The starting design is an antibody Fv modelled against a largely helical face of the TnpV protein from Lachnospiraceae. Every structure and outcome here reflects a computed view of the interface, and none comes from an experiment.

Target: MAIAISYHKGEYGMMYPNIEAEQEKLRLGKFGIMAMEYLEQNHRGRYQMLKMMGRLNEVLQPVEEEANQLLEATVKAYLKKHQPKQKDSTMEMWKIREQAQRTAEETVMAEVINKYH

Starting design: VH: EVQLQESGPSLVKPSQTLSLTCSVTGDSISSNSWSWIRKFPGNKLEYMGYIGGSGYKVYHPSLKSRISITRDTSKNQHYLQLSSVTTEDTATYYCANTRRGYWGEGTLVTVSA VL: DIVLTQSPATLSVTPGDSVSLSCRASQSVIPVLHWYQQKSHESPRLLIKYATLRASGIPSRFSGSGSGTDFTLSINSVETEDFGMYFCQQSRGDNYTFGGGTKLEIK

Predicted complex (target, then binder):
Amino acid sequence: MAIAISYHKGEYGMMYPNIEAEQEKLRLGKFGIMAMEYLEQNHRGRYQMLKMMGRLNEVLQPVEEEANQLLEATVKAYLKKHQPKQKDSTMEMWKIREQAQRTAEETVMAEVINKYH
Amino acid sequence: EVQLQESGPSLVKPSQTLSLTCSVTGDSISSNSWSWIRKFPGNKLEYMGYIGGSGYKVYHPSLKSRISITRDTSKNQHYLQLSSVTTEDTATYYCANTRRGYWGEGTLVTVSA
Amino acid sequence: DIVLTQSPATLSVTPGDSVSLSCRASQSVIPVLHWYQQKSHESPRLLIKYATLRASGIPSRFSGSGSGTDFTLSINSVETEDFGMYFCQQSRGDNYTFGGGTKLEIK
């Protein structure tokens, strides 16, 4: 990346760096990206500052980790509570697991992603 | 290694404002949420509130009229203020990052005439 | 407020016993429930997050179970360093609450 940094004038008279050639390499899964979108939509100033400073990964990876931990816990709880009536039924087990995943994702959205600040 | 340390007066008179500081080392306070919790005599714990990385604040409803949690990112500190204290506010006060399980040592604050 | 009721209030055991501590919520907290240990003159220590996941560095003799309203912390073969207070805490929504605690003491 070139070291020379130029600036442009944005809204409200603020000066913004013209750095576009190299963006922070994000190592985020689905939930980290969802948290990033939540941040952009609900805390735009913070999002733009973190993006310009290359700190999105630092802030969002812990959120990704927490989201996956809650997902795992919620799926386990669902599967323990919802057992197939026919133990050998592959189709019934697949449906139960898919419902567990959907329910767990809704929980993660409500309790982690949409509460991220 | 993340460390949290509470500081402030150990004795406060009724009707005054209790003010405490949490100093954080090993992490940026703008990257995480930071909580205040207190433990009353008799081992009851109360979650008082938190301040998020964005500066967003959440307070326990019973304290909402008296509590303020603020921060100074340049000093890497966050603060608790609790106004109009009574003897019922006597407790050990902790700052914490409950997501990561980090807690300060706690500081006993006695409210006494 | 979501009320967390812990039972028993005091549990007296001999080292080597296995025990279970109960936490009951007044309404569902999904598995957004956590367990803490607090020994005399120490800060609380996170044991279990999200009902079942051991926090880093927590021995395998600690385990958690439950969902919805009924939760259990189990200690398999209690050791002398395990005596102290145990609290459950829920973090559903923005209204975080603690249980009243269970004291684990030597018989």

Binder residues are marked HC (heavy chain) or LC (light chain) and numbered sequentially along each chain; unmarked residues belong to the target. CDR-H2 gathers around the target's last residue, H117, while CDR-H1 hydrogen-bonds to R46 and R55, and HC R99 in CDR-H3 forms a salt bridge with E66. CDR-L1 and CDR-L2 lie along the helix from E66 to T74, with LC I30 reaching T107. The CDR-L3 backbone hydrogen-bonds to E111 and K115.

The first step, HC G52S in CDR-H2, leaves the ranking about the same. The glycine only grazes H117, and the serine finds no lasting partner for its hydroxyl. The starting design remains the best design so far.

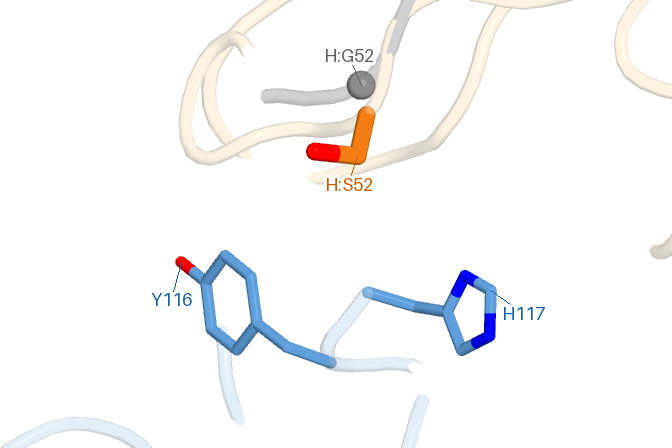
HC G52S beside Y116 and H117, with the old residue in gray, the new one in orange and target residues in blue. Each close-up shows one of several predicted models, with close polar atoms joined by dashes; the description keeps to bonds found in a majority of the models.

LC V32M, in CDR-L1, is predicted to improve binding and is kept. Valine hardly reaches L70 and E111, whereas methionine rests against both, suggesting that the longer, flexible side chain fills a gap. The heavy chain also adjusts, gaining contacts with R46, R55 and E58 while losing its H43 contact and a backbone hydrogen bond to H117.

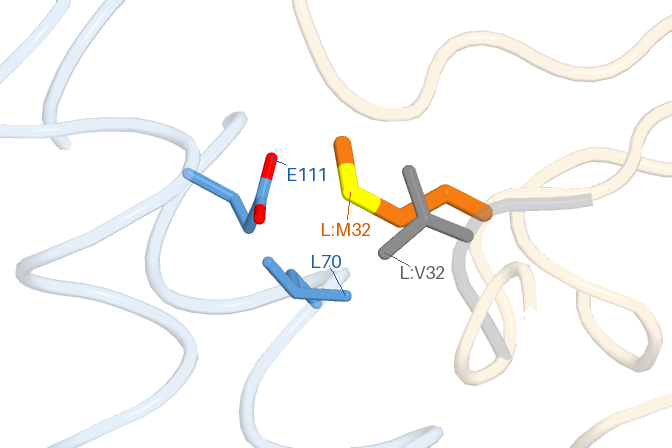
LC V32M with target L70 and E111.

With HC G53D in CDR-H2, the design ranks far lower, and the substitution is dropped. The glycine's backbone hydrogen-bonds to R46, but the aspartate variant cannot be placed reliably. Although an acid might seem suited to a nearby arginine, this turn may need glycine's small size or backbone freedom.

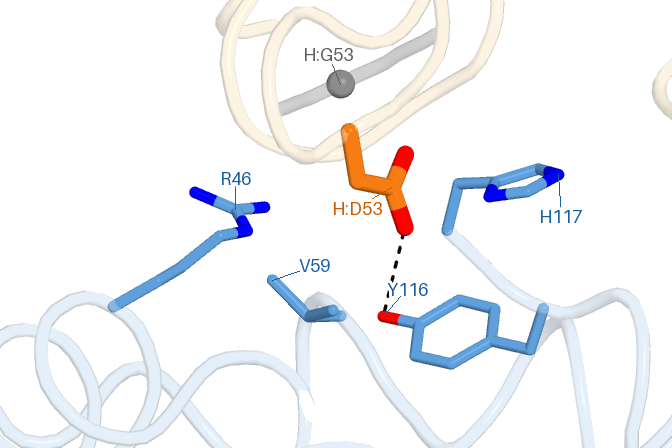
HC G53D with target R46, V59, Y116 and H117.

LC T52V in CDR-L2 is predicted to stabilize the complex and is carried forward. Threonine lies against K76; valine, with a methyl in place of the hydroxyl, settles on A73, plausibly a better nonpolar match. LC K49 gains contact with Q69, while hydrogen bonds from HC S30 to R55 and from LC G93 to E111 and K115 disappear.

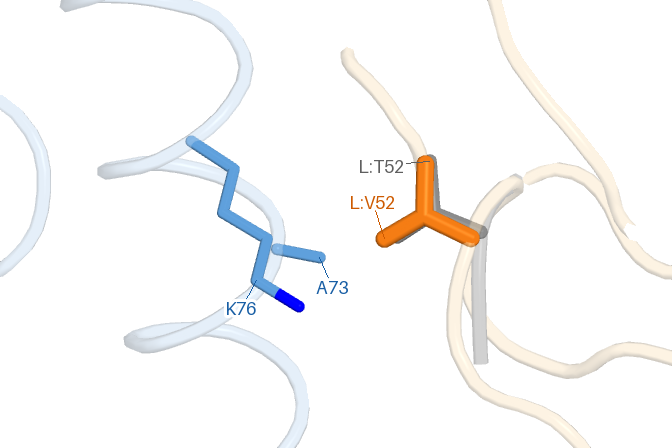
LC T52V with target A73 and K76.

The next step pairs HC S54Y with LC P31K and is predicted to impair binding severely, so neither is kept. HC S54 in CDR-H2 touches R46 and hydrogen-bonds to the H117 backbone, and LC P31 in CDR-L1 covers L70, A73 and T74. The variant has no dependable binding mode. Tyrosine may crowd the first site, or lysine may bring an unwelcome charge to the second, but their effects cannot be separated.

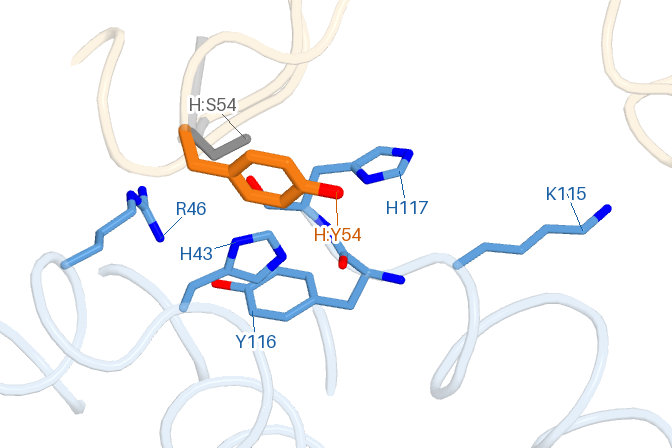
HC S54Y, overlaid on the earlier design's pose, near target H43, R46 and H117.

LC Y50R in CDR-L2 together with LC R92D in CDR-L3 ranks far lower and is discarded. The tyrosine hydrogen-bonds to E66 and lies across Q69 and L70, while LC R92 forms a salt bridge with E111. The variant's placement is uncertain. Aspartate could repel E111, and arginine could be a poor replacement for the flat ring; either or both may be responsible.

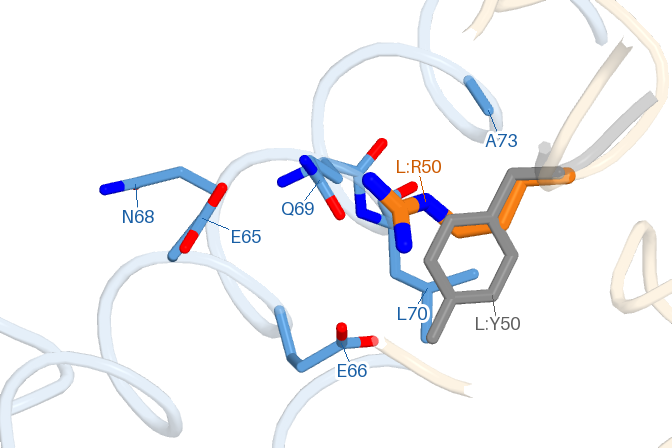
LC Y50R, overlaid on the earlier design's pose, near target E66, Q69, L70 and A73.

HC N32F, in CDR-H1, leaves predicted binding essentially unchanged and is not adopted. The ring turns a glancing contact with P62 into firm packing, and hydrogen bonds to R55, E111 and K115 appear elsewhere, but LC K49 no longer rests on Q69. The added contacts bring no clear net benefit.

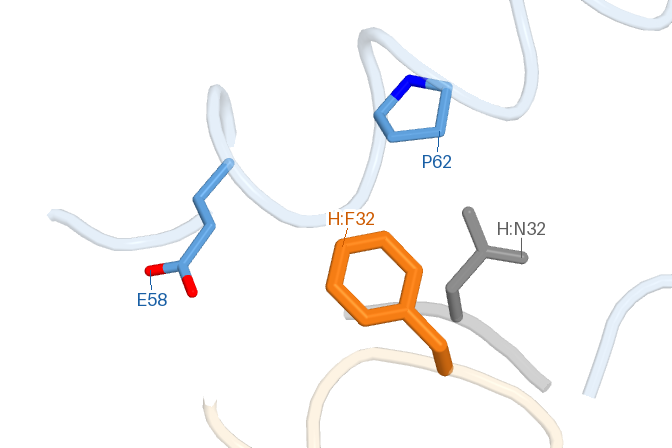
HC N32F with target E58 and P62.

LC L53P in CDR-L2 is predicted to destabilize the complex greatly, so leucine stays. It lies along Q69 and E72, whereas proline holds no consistent contact. The Fv shifts, gaining contacts at H43, K115 and H117 but parting LC K49 from Q69 and LC I30 from E111. Lost side-chain packing and a constrained backbone probably both contribute.

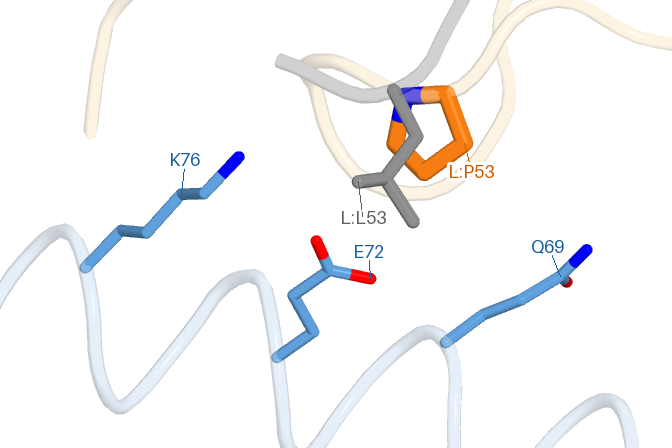
LC L53P with target Q69, E72 and K76.

Combining HC S54E with LC Y50L ranks far lower, and the pair is set aside. No trustworthy pose emerges. Glutamate may be too large for the serine's place between R46 and H117, and leucine cannot supply the tyrosine's hydrogen bond to E66. This step does not show which matters more.

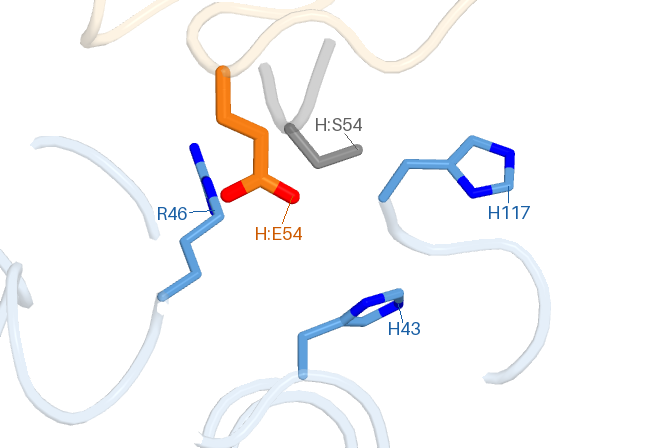
HC S54E, overlaid on the earlier design's pose, near target H43, R46 and H117.

HC S31L in CDR-H1, made with the framework substitution LC K49Q, is predicted to impair binding sharply, and both are dropped. In the best design so far, the serine sits against E58, and the lysine forms a salt bridge with E66 and a hydrogen bond with Q69. The variant does not settle convincingly on the target. Losing the positive charge is a plausible cause, though a bulky nonpolar group beside E58 could also hurt.

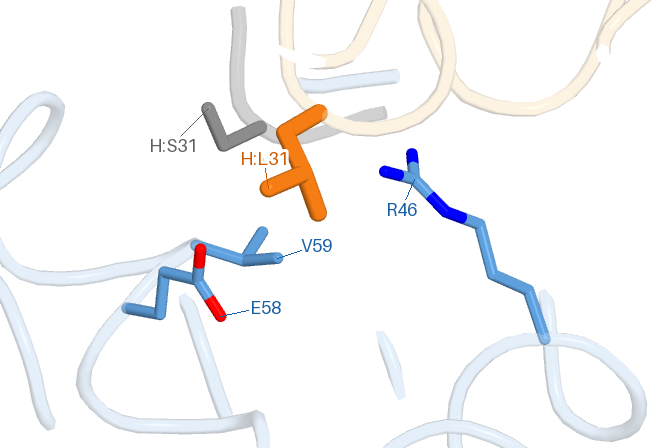
HC S31L with target R46, E58 and V59.

LC P31H, on its own in CDR-L1, ranks far lower and is rejected. Histidine keeps the proline's contacts with A73 and T74 and trades L70 for A77. HC S30 gains a hydrogen bond to R55, but LC I30 leaves T107, and LC K49 loses its salt bridge to E66 and hydrogen bond to Q69. The larger, polar ring seems to disturb how the light chain sits.

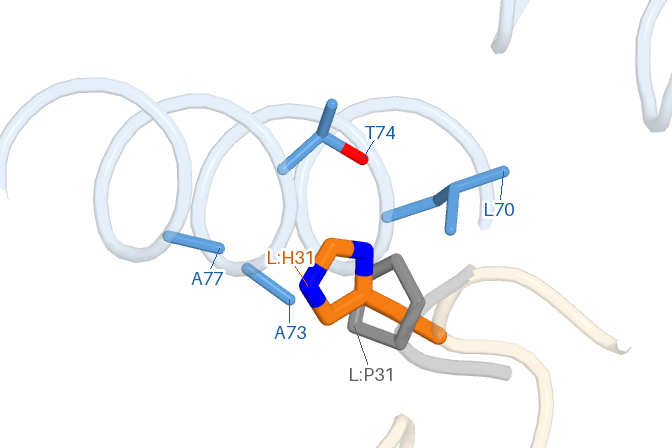
LC P31H with target L70, A73, T74 and A77.

At the same position, LC P31V is predicted to improve binding and joins the best design so far. Valine retains A73 and T74, although both it and LC M32 lose contact with L70. LC Y50 now reaches A73, and framework LC S67 hydrogen-bonds to K81. Set beside histidine, this suggests that the shallow patch prefers a compact, nonpolar side chain.

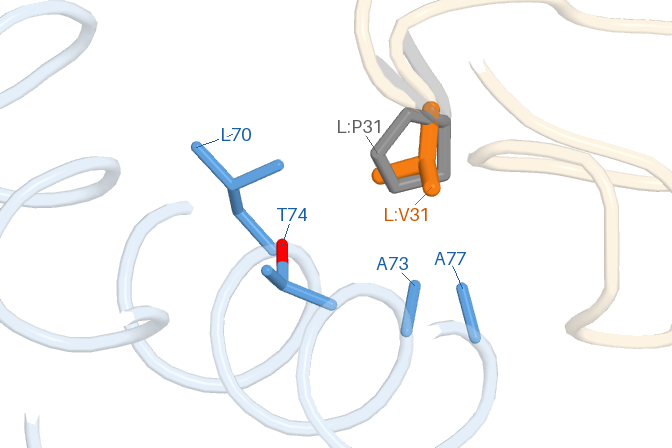
LC P31V with target L70, A73, T74 and A77.

LC Y50Q is predicted to destabilize the complex, and tyrosine is retained. Glutamine still meets L70 and A73 but gives up the hydrogen bond to E66 and the packing against E66 and Q69. A salt bridge gained between HC R99 and E66 apparently does not make up for the ring's breadth and its hydroxyl.

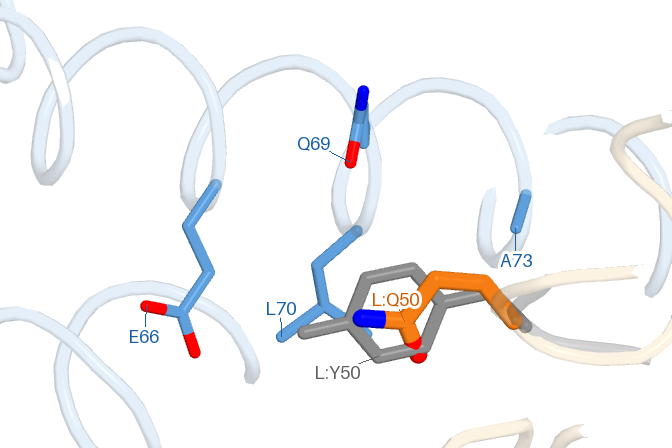
LC Y50Q with target E66, Q69, L70 and A73.

A step joining HC S33E in CDR-H1 with HC R100K in CDR-H3 ranks higher, and both are kept. Neither serine nor glutamate at HC 33 engages the target steadily. The arginine's salt bridge with E65 dwindles to a faint touch from lysine, and LC Y50 loses its packing against E66. These contacts do not explain the gain, and neither substitution can be credited alone.

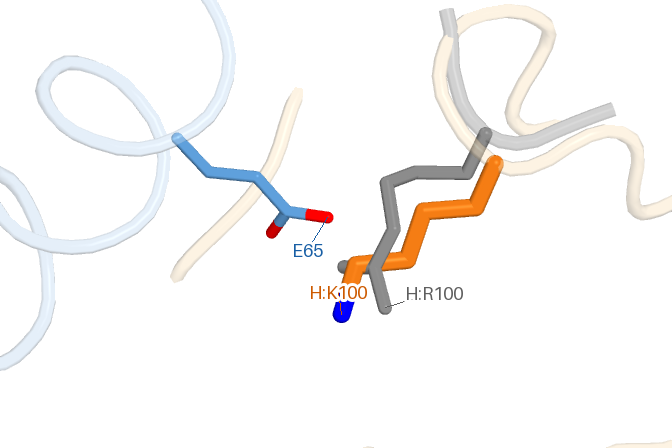
HC R100K with target E65.

LC A55M in CDR-L2 makes no appreciable difference to predicted binding and is left out. Neither residue maintains contact with the target, so the extra nonpolar surface probably has nothing there to cover.

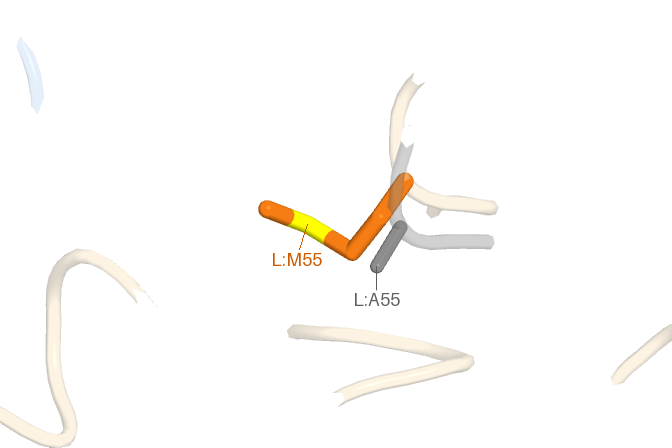
LC A55M, with no target residue near enough to be drawn.

HC G52S, tried again on the best design so far, ranks about level and is not taken up. Here glycine has no persistent contact and serine merely brushes H117, apparently too lightly to matter.

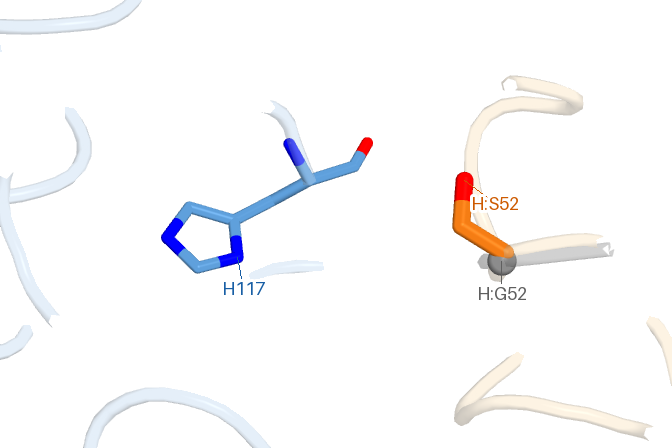
HC G52S with target H117.

The best design overall carries HC S33E, HC R100K, LC P31V, LC V32M and LC T52V. It ranks far higher than the start, and its interface is predicted with confidence.

Final design: VH: EVQLQESGPSLVKPSQTLSLTCSVTGDSISSNEWSWIRKFPGNKLEYMGYIGGSGYKVYHPSLKSRISITRDTSKNQHYLQLSSVTTEDTATYYCANTRKGYWGEGTLVTVSA VL: DIVLTQSPATLSVTPGDSVSLSCRASQSVIVMLHWYQQKSHESPRLLIKYAVLRASGIPSRFSGSGSGTDFTLSINSVETEDFGMYFCQQSRGDNYTFGGGTKLEIK

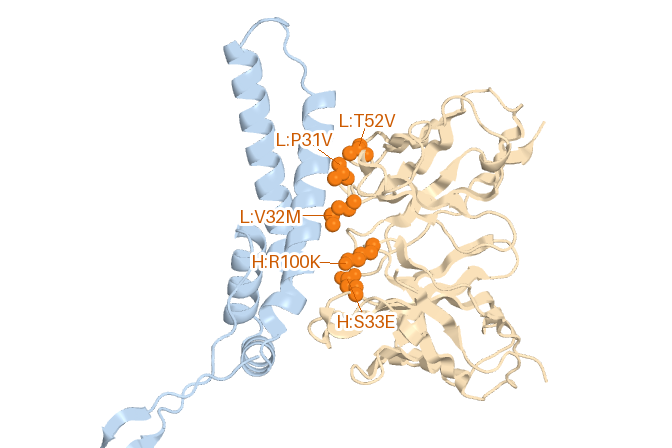
The final complex, with the target in pale blue, the binder in pale orange and side chains that differ from the start as orange spheres.

The predictions favor a light chain fitted closely to the target helix from E66 to K76. Around A73 they prefer compact nonpolar side chains, valine at LC 31 and LC 52, with leucine at LC 53 extending over Q69 and E72. At LC 32, the longer methionine reaches E111 and is favored over valine. At LC 50, tyrosine offers both a ring for Q69 and L70 and a hydroxyl for E66.

In the favored model, positive side chains meet the target's acids: LC K49 and HC R99 at E66, and LC R92 at E111, though none is tested alone. The heavy chain keeps small residues at HC 53 and HC 54 near R46 and H117, with HC Y56 against H117. HC E33 and HC K100 are supported only as a pair.

The predictions argue most directly against aspartate at HC 53, proline at LC 53, histidine at LC 31 and, less strongly, glutamine at LC 50. Paired substitutions also suggest caution about enlarging HC S31 or HC S54, placing a charge at LC 31, or removing the positive charge at LC 49 or LC 92. The larger side chains tried at HC 32, HC 52 and LC 55 bring no predicted gain.